Researcher: The surface this nanobody covers combines hydrophobic strand residues with nearby helices and loops, on a pyridoxamine 5'-phosphate oxidase N-terminal domain-containing protein from Pseudomonadota.

The target is: MPEAHMARVRELLAGHSTITLATVHEGHSWAAAVFYASDADLNLYFVSDLKTRHGRDLHHDARVTGAVNHDVSTWGEVIGLQIEGRAVVLEGEGRLNALDTYLKKFPDVQRLFDKPKDASERVIAERLQRAPFWRLTPSWLRLIDSTKGFGWKWETPLPL

The starting nanobody, numbered sequentially rather than by an antibody scheme, is: QVQLVESGGGLVQAGDSLRLSCAASGRTRFITLMAWFRQAPGKEREFVAAINWLDGGTYYADSVRGRFTISKDNAKNTVNLRMNSLKSEDTAIYYCAAEALGIVGEDFKESDFNYWGQGTQVTVSS

Backbone model:
């Protein structure tokens, strides 16, 4: 039932706000969490400064993996997504589309961006206007869903 | 709108320990980084320590590395700074700060932070 599994992947991505990225540079791995938004093709968009360690790693090597997991206390509740792909900084129209996708996922941020209430929000909005946006383009994913049985998983290369 | 309230400041002797706390309230959902800054008399506000709220990563100014420990308590929505081996040069007003959305780098400049507490005085006497 690939269509059903893809629907569950989209629900999981829509229902979670952060992804932990794993980056690599010169044989050294790094992990960093970012807020993200996804589109219908499962691209993940996130904002991050170019000078962060994960940003510098991705500049040198765009290959990336990521994990989105429920925070659970028992093995039978484990639901998560593992993604492999490439992450690149967007420019021009691509960046504007990423920003729009990001704001649609986060209405509180959309309001802040459109109608900042005070000086703090104006600074945040101004920074978001200029911030680097990245796109993670997935090439492979694994869905883990322990509610379907111990060790249950579904994997696929992307695009389908 | 985020409110940050510091507590735990006071007068101590050189070599003592002190624990500062910062309680965050309001729209804290998008806070990514929380930090402590300090301002000694006649000086500019300087970075002390930071913790990434999403992944727990910690960062320290060289002057406090090994002596201070920043930590967070998700259940209480608080950030703590445990300060050991205090020196007279640690005397300052300590401020809690927060950055939203993770859109700035890891330079820890005062201007990178969107929300600030009122500050708590730490005085270290010899």
């Amino acid at each position: 039932m690939p269509e059903a599994h893809m629907a569950r992947v989209r629900e999981l991505l829509a229902g979670h706000s952060t992804i932990t990225l794993a980056t690599v540079h010169e044989g050294h791995s790094w992990a960093a969490a970012v807020f993200y938004a996804s589109d219908a093709d499962l691209n993940l968009y996130f904002v991050s400064d170019l000078k962060t360690r994960h940003g510098r790693d991705l500049h040198h090597d765009a290959r990336v993996t990521g994990a989105v997991n429920h925070d659970v206390s028992t093995w039978g509740e484990v639901i998560g997504l593992q993604i492999e792909g490439r992450a690149v900084v967007l420019e021009g129209e691509g960046r504007l589309n990423a920003l729009d996708t990001y704001l649609k996922k986060f209405p509180d941020v959309q309001r802040l961006f459109d109608k900042p209430k005070d000086a703090s929000e104006r600074v945040i909005a101004e920074r978001l206007q200029r911030a680097p946006f990245w796109r993670l383009t997935p090439s492979w994913l694994r869905l883990i869903d322990s509610t379907k049985g111990f060790g249950w998983k579904w994997e696929t290369p992307l695009p389908l | 709108q985020v409110q940050l309230v510091e507590s735990g400041g006071g007068l101590v002797q050189a070599g003592d320990s002190l624990r500062l706390s910062c309680a965050a309230s309001g729209r804290t959902r998008f806070i990514t980084l929380m930090a402590w800054f300090r301002q000694a008399p006649g000086k500019e506000r300087e970075f002390v320590a930071a913790i990434n709220w999403l992944d727990g990563g910690t960062y320290y100014a060289d002057s406090v590395r090994g002596r201070f420990t920043i930590s967070k308590d998700n259940a209480k929505n608080t950030v703590n700074l445990r300060m050991n081996s205090l020196k007279s040069e640690d005397t300052a007003i300590y401020y809690c700060a927060a950055e939203a959305l993770g859109i700035v780098g890891e330079d820890f400049k005062e201007s990178d932070f969107n929300y600030w507490g009122q500050g708590t005085q730490v005085t270290v006497s010899s």

How do they meet?

Modeller: Binder F30 in CDR1 and L54 in CDR2 gather around target F35, while CDR3 lies against target V109, I124, R127 and L128. These structures and all the binding effects, however plausible, are computed rather than measured. Each mutant is compared with the parent, the best design so far.

Researcher: What does E106→D do in CDR3?

Modeller: It is predicted to weaken binding. Glutamate rests against target T52, and the shorter aspartate trades that for a salt bridge with target R56. Binder T32 gains contact with target F35, but binder K109 approaches target K51. Lost packing and repulsion may outweigh the gains.

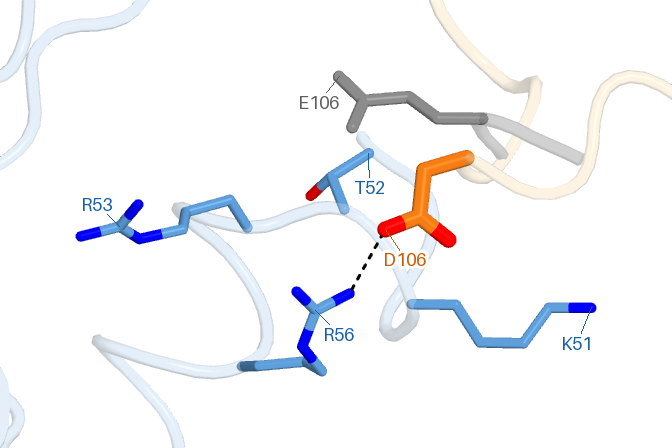
E106→D, with the old side chain gray, the new one orange, and target K51, T52, R53 and R56 blue. Only one of the repeated predictions is pictured each time, with dashes for its possible hydrogen bonds; the discussion ignores those that don't recur across predictions.

Researcher: And E99→D, in the same loop?

Modeller: Predicted affinity falls sharply. E99 has no stable target contact, yet the mutant cannot be placed reliably. The contacts don't explain this; perhaps glutamate supports the loop's shape.

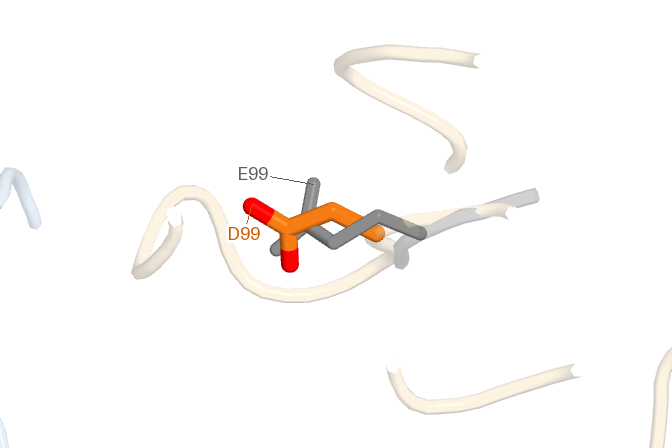
E99→D, with no target residue near enough to draw.

Researcher: What about V104→S in CDR3?

Modeller: It is computed to be neutral. Valine leans on target R127, whereas serine only grazes it and target D49 and T52. Binder Q1 gains a hydrogen bond to target D118 and binder T32 meets target F35, while binder K109 nears the like-charged target K51. These shifts may cancel, and valine stays.

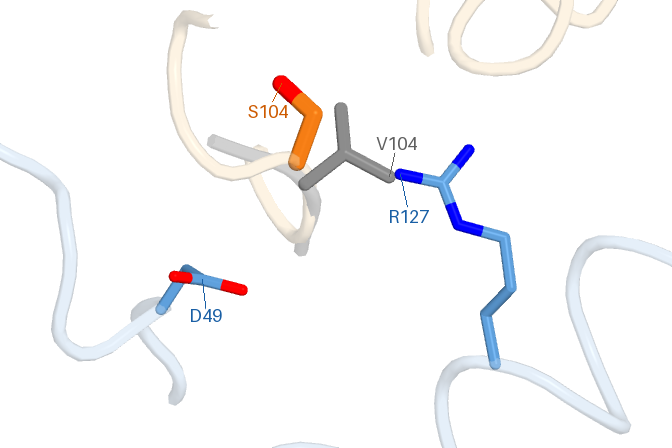
V104→S beside target D49 and R127.

Researcher: How does L101→K in CDR3 fare?

Modeller: It is expected to hurt badly. Leucine sits against target V109, and with lysine no dependable pose emerges. Burying a charge on this hydrophobic surface is probably costly.

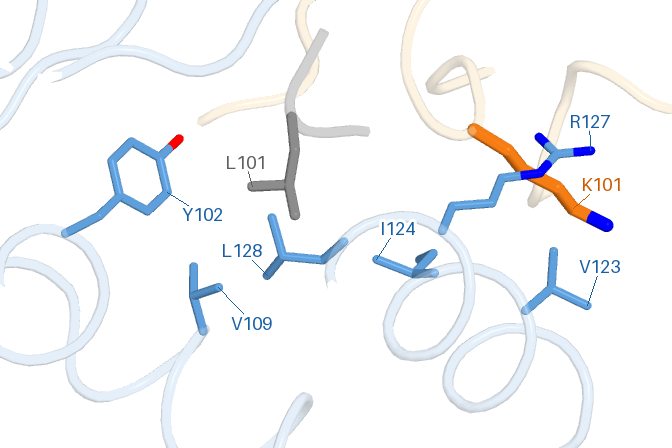
L101→K laid onto the parent's pose, among target Y102, V109, I124 and L128.

Researcher: And D55→G in CDR2?

Modeller: It is computed to be strongly unfavorable. Aspartate hydrogen-bonds to the backbone of target A33, and the mutant's placement is uncertain. Glycine may both remove an anchor and loosen the loop.

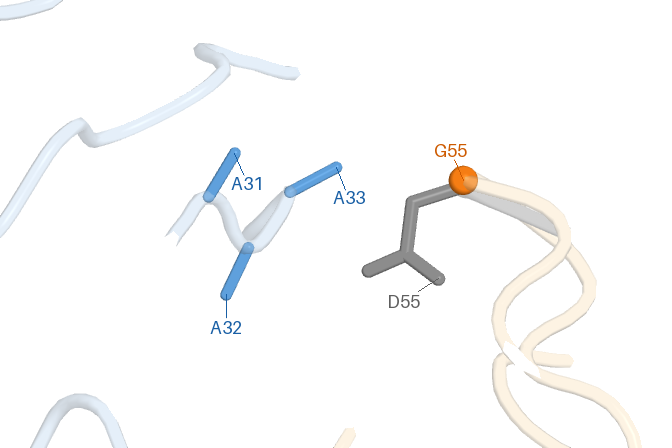
D55→G beside target A31, A32 and A33.

Researcher: What follows from D112→W in CDR3?

Modeller: The mutant is far inferior by the score. The backbone of D112 hydrogen-bonds to target R127, while tryptophan yields no trustworthy complex. Its bulk might displace that stretch of backbone.

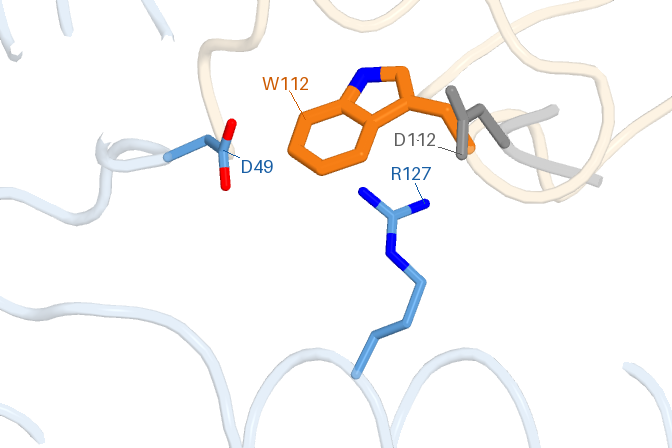
D112→W near target D49 and R127.

Researcher: And D107→G, also in CDR3?

Modeller: It is predicted to weaken binding greatly. Aspartate only brushes target K51, too little to explain why the mutant lacks a convincing pose. Added loop flexibility is one possibility.

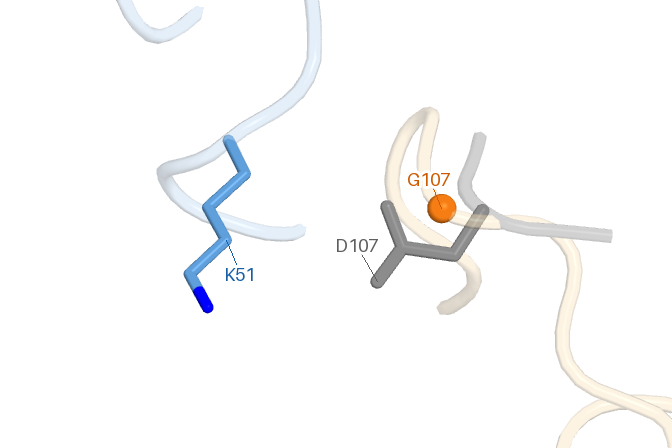
D107→G near target K51.

Researcher: What does N114→V do, toward the end of CDR3?

Modeller: Predicted affinity rises, and this mutant becomes the parent. Valine keeps the backbone hydrogen bond to target S120 and the contact with target I124, and adds target V123. A nonpolar side chain plausibly suits this helix face better than an amide. Binder T32 also picks up target F35.

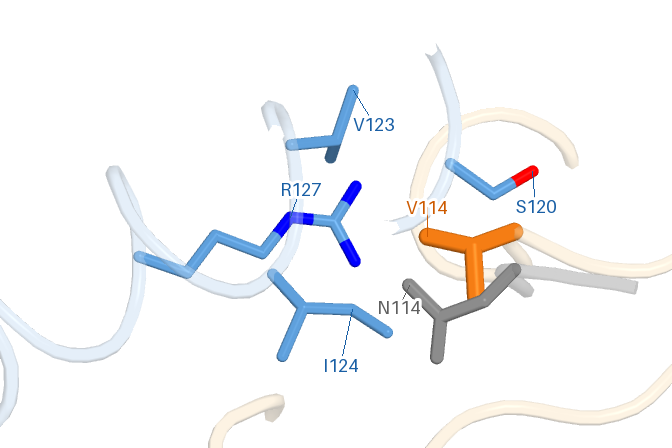
N114→V against target S120, V123, I124 and R127.

Researcher: On that parent, what about L101→H?

Modeller: It is expected to hurt. Leucine here touches target V109 and I124; histidine keeps only V109 of these, but hydrogen-bonds to target Y102. Binder V104 loses target R127, and binder V114 loses its bond to target S120. As with lysine, a more polar side chain seems a poorer fit.

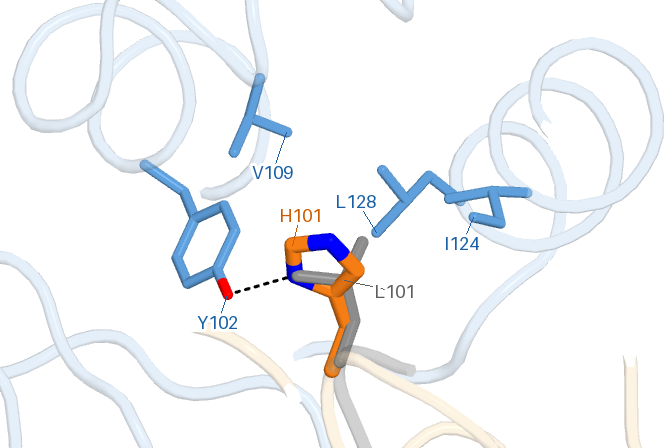
L101→H among target Y102, V109, I124 and L128.

Researcher: And I103→L in CDR3?

Modeller: It is predicted to strengthen binding and is carried forward. Leucine retains isoleucine's contacts with target R127 and L128 and also reaches V47 on a target strand. Branching farther from the backbone may let the same volume fit better.

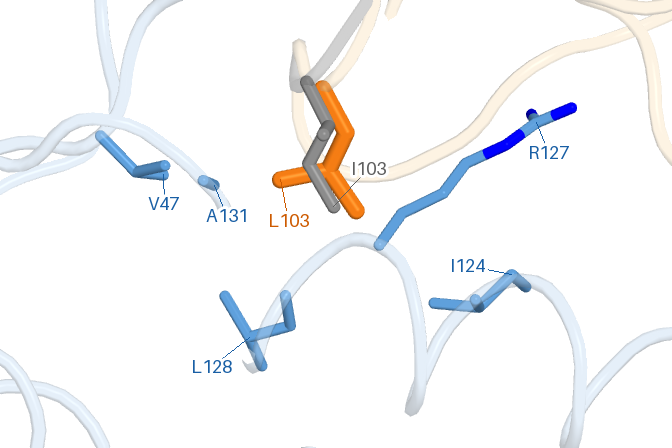
I103→L among target V47, I124, R127, L128 and A131.

Researcher: What happens with R29→K in CDR1?

Modeller: Predicted affinity holds about level, so arginine stays. Both residues form a salt bridge with target D108, and lysine's extra packing there brings no evident benefit.

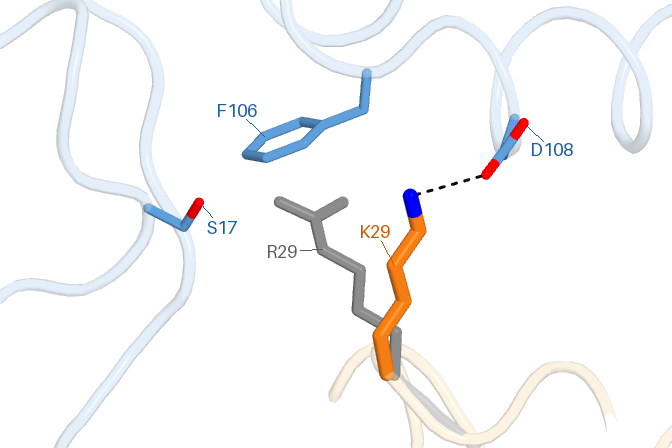
R29→K near target S17, F106 and D108.

Researcher: And G105→S in CDR3?

Modeller: It is computed to be unfavorable. Glycine skims target D49, K51 and T52. Serine settles against K51, but binder V104 loses target R127, suggesting that even a small side chain shifts the loop.

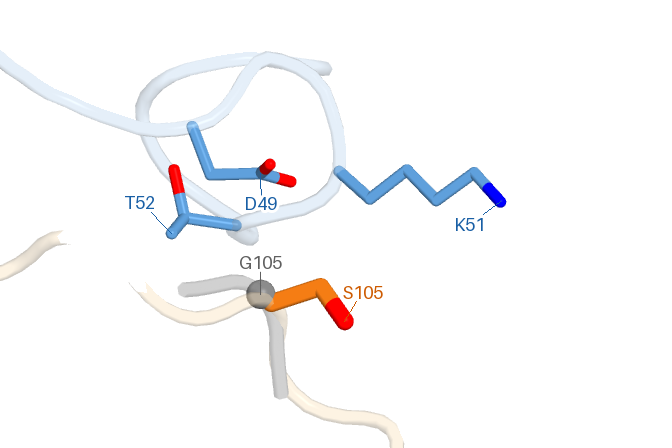
G105→S beside target D49, K51 and T52.

Researcher: How about L33→R in CDR1?

Modeller: It roughly ties with the parent by the score and is not kept. Neither residue engages the target consistently, which may explain the tolerance.

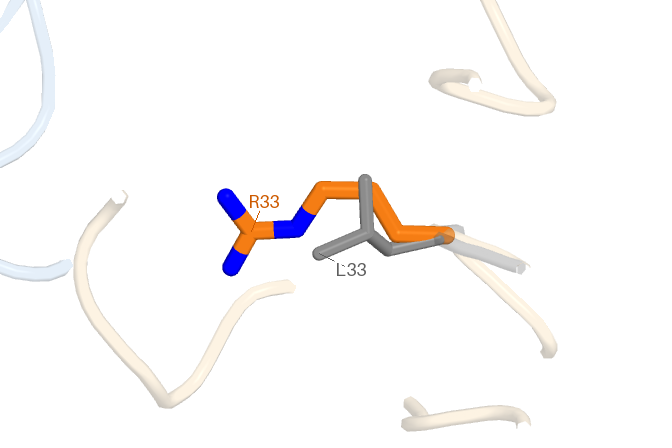
L33→R, with no target residue within drawing range.

Researcher: What does R29→Y do?

Modeller: It is expected to make little difference, and arginine remains. Tyrosine replaces the salt bridge to target D108 with a hydrogen bond and packing. Binder F30 leaves target F35 and F106 for L112, while binder A100 and L101 gain target I124. The exchanges apparently balance.

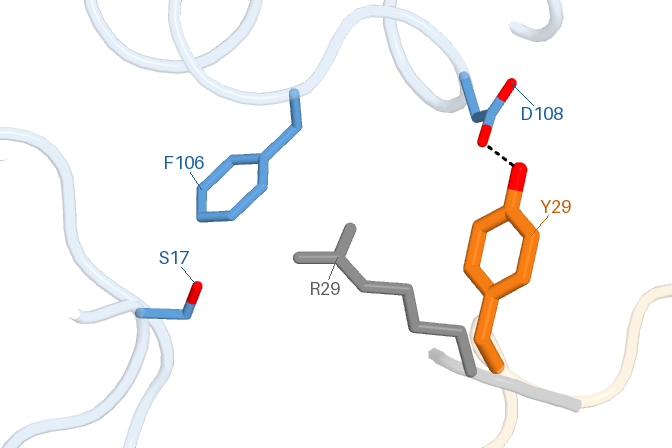
R29→Y near target S17, F106 and D108.

Researcher: And E106→L?

Modeller: Predicted affinity falls. In this parent, glutamate lies against target T52 and hydrogen-bonds to the backbone of target R53; leucine holds no lasting contact. Together with the aspartate mutant, this suggests that both reach and a polar tip matter.

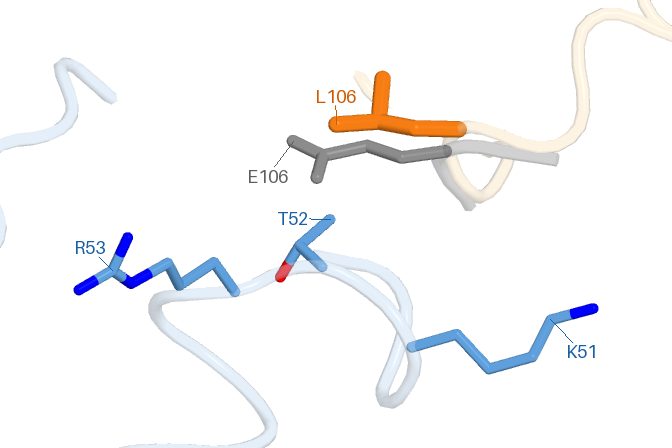
E106→L beside target K51, T52 and R53.

Researcher: What about R27→D in CDR1?

Modeller: It is computed to be about neutral and is not adopted. Arginine sits near the positive target residues R111 and K117. Aspartate removes that like-charge pairing but finds no steady partner. Again binder F30 trades target F35 and F106 for L112, and binder A100 and L101 gain target I124.

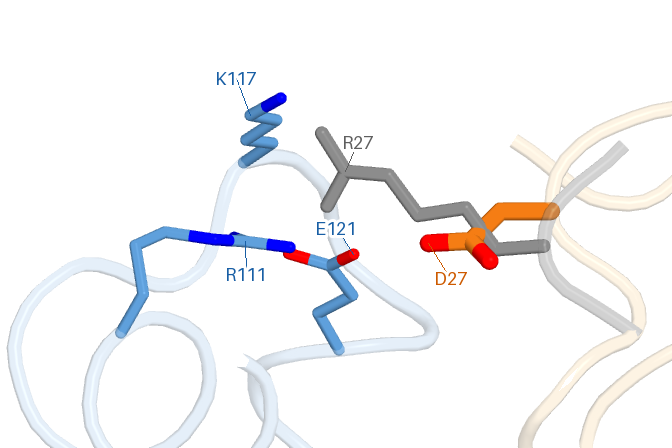
R27→D near target R111, K117 and E121.

Researcher: And W53→M in CDR2?

Modeller: The mutant is superior by the score and becomes the parent. Neither side chain makes a persistent target contact, so the contacts offer no explanation. An indirect effect on neighboring binder L54 and D55 is conceivable.

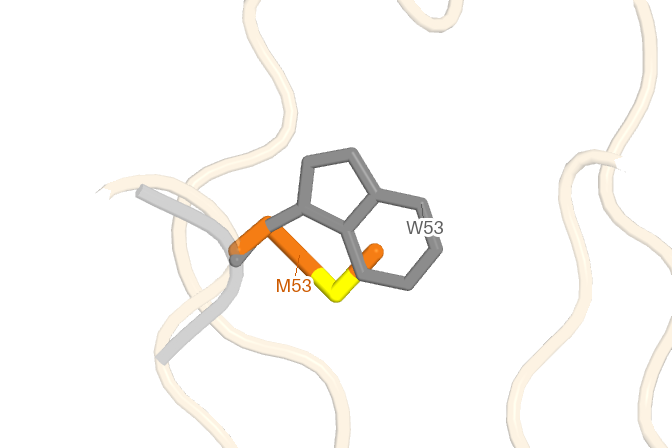
W53→M, with no target residue close enough to show.

Researcher: What does E99→D do on this parent?

Modeller: It is predicted to weaken binding, though less drastically than before. Neither acid holds onto the target, but binder L103 loses target L128, and target R127 loses both its packing with binder V104 and its hydrogen bond to the backbone of binder S111. That fits a role for glutamate in shaping CDR3.

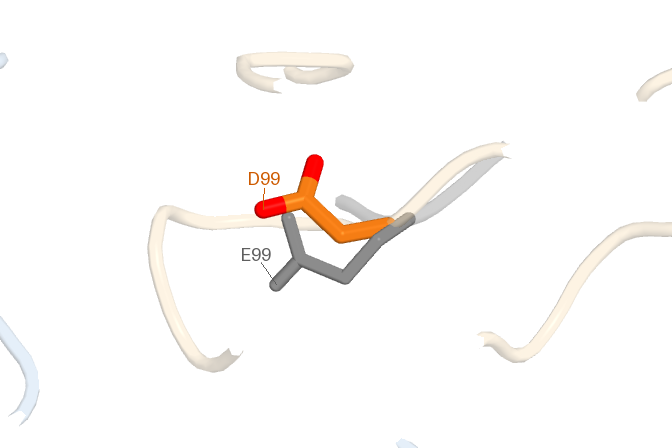
E99→D, with no target residue near enough to appear.

Researcher: Which design is best overall?

Modeller: The one combining N114→V, I103→L and W53→M. It is far superior to the start by the score, and its interface is predicted with confidence.

Its sequence is: QVQLVESGGGLVQAGDSLRLSCAASGRTRFITLMAWFRQAPGKEREFVAAINMLDGGTYYADSVRGRFTISKDNAKNTVNLRMNSLKSEDTAIYYCAAEALGLVGEDFKESDFVYWGQGTQVTVSS

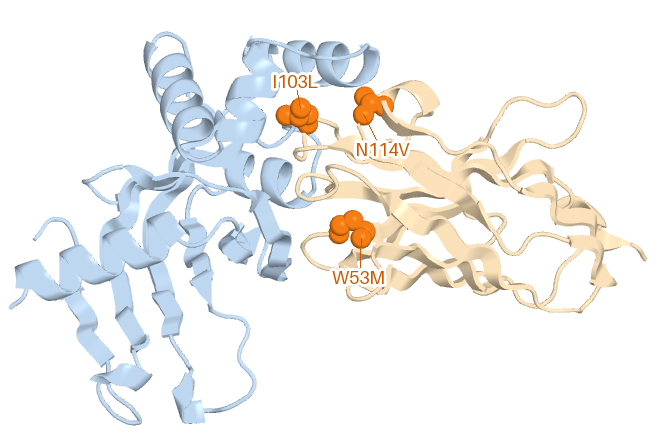
The whole final complex, target pale blue and binder pale orange, with the side chains of binder M53, L103 and V114 as orange spheres.

Researcher: What does this target want from a binder?

Modeller: The predictions favor aliphatic side chains in CDR3: L101 on target V109, L103 on target V47, R127 and L128, and V114 on target V123 and I124. Binder F30, T32 and L54 cover target F35, and binder Y115 covers target S120 and I124, though no swap tests them.

Around that packing, they favor binder D55 bonding to the backbone of target A33, a long polar E106 beside target T52, and a loop that presents the backbones of S111 and D112 to target R127. They also prefer binder E99, G105, D107 and M53, despite little or no direct contact. Binder positions 27, 29, 33 and 104 tolerate the swaps tried.

In the binder, the predictions argue against charge or polarity at 101, shorter acids at 99 or 106, leucine at 106, glycine at 55 or 107, and added bulk at 105 or 112. They give no reason to pursue a new salt bridge or hydrogen bond at the expense of existing packing.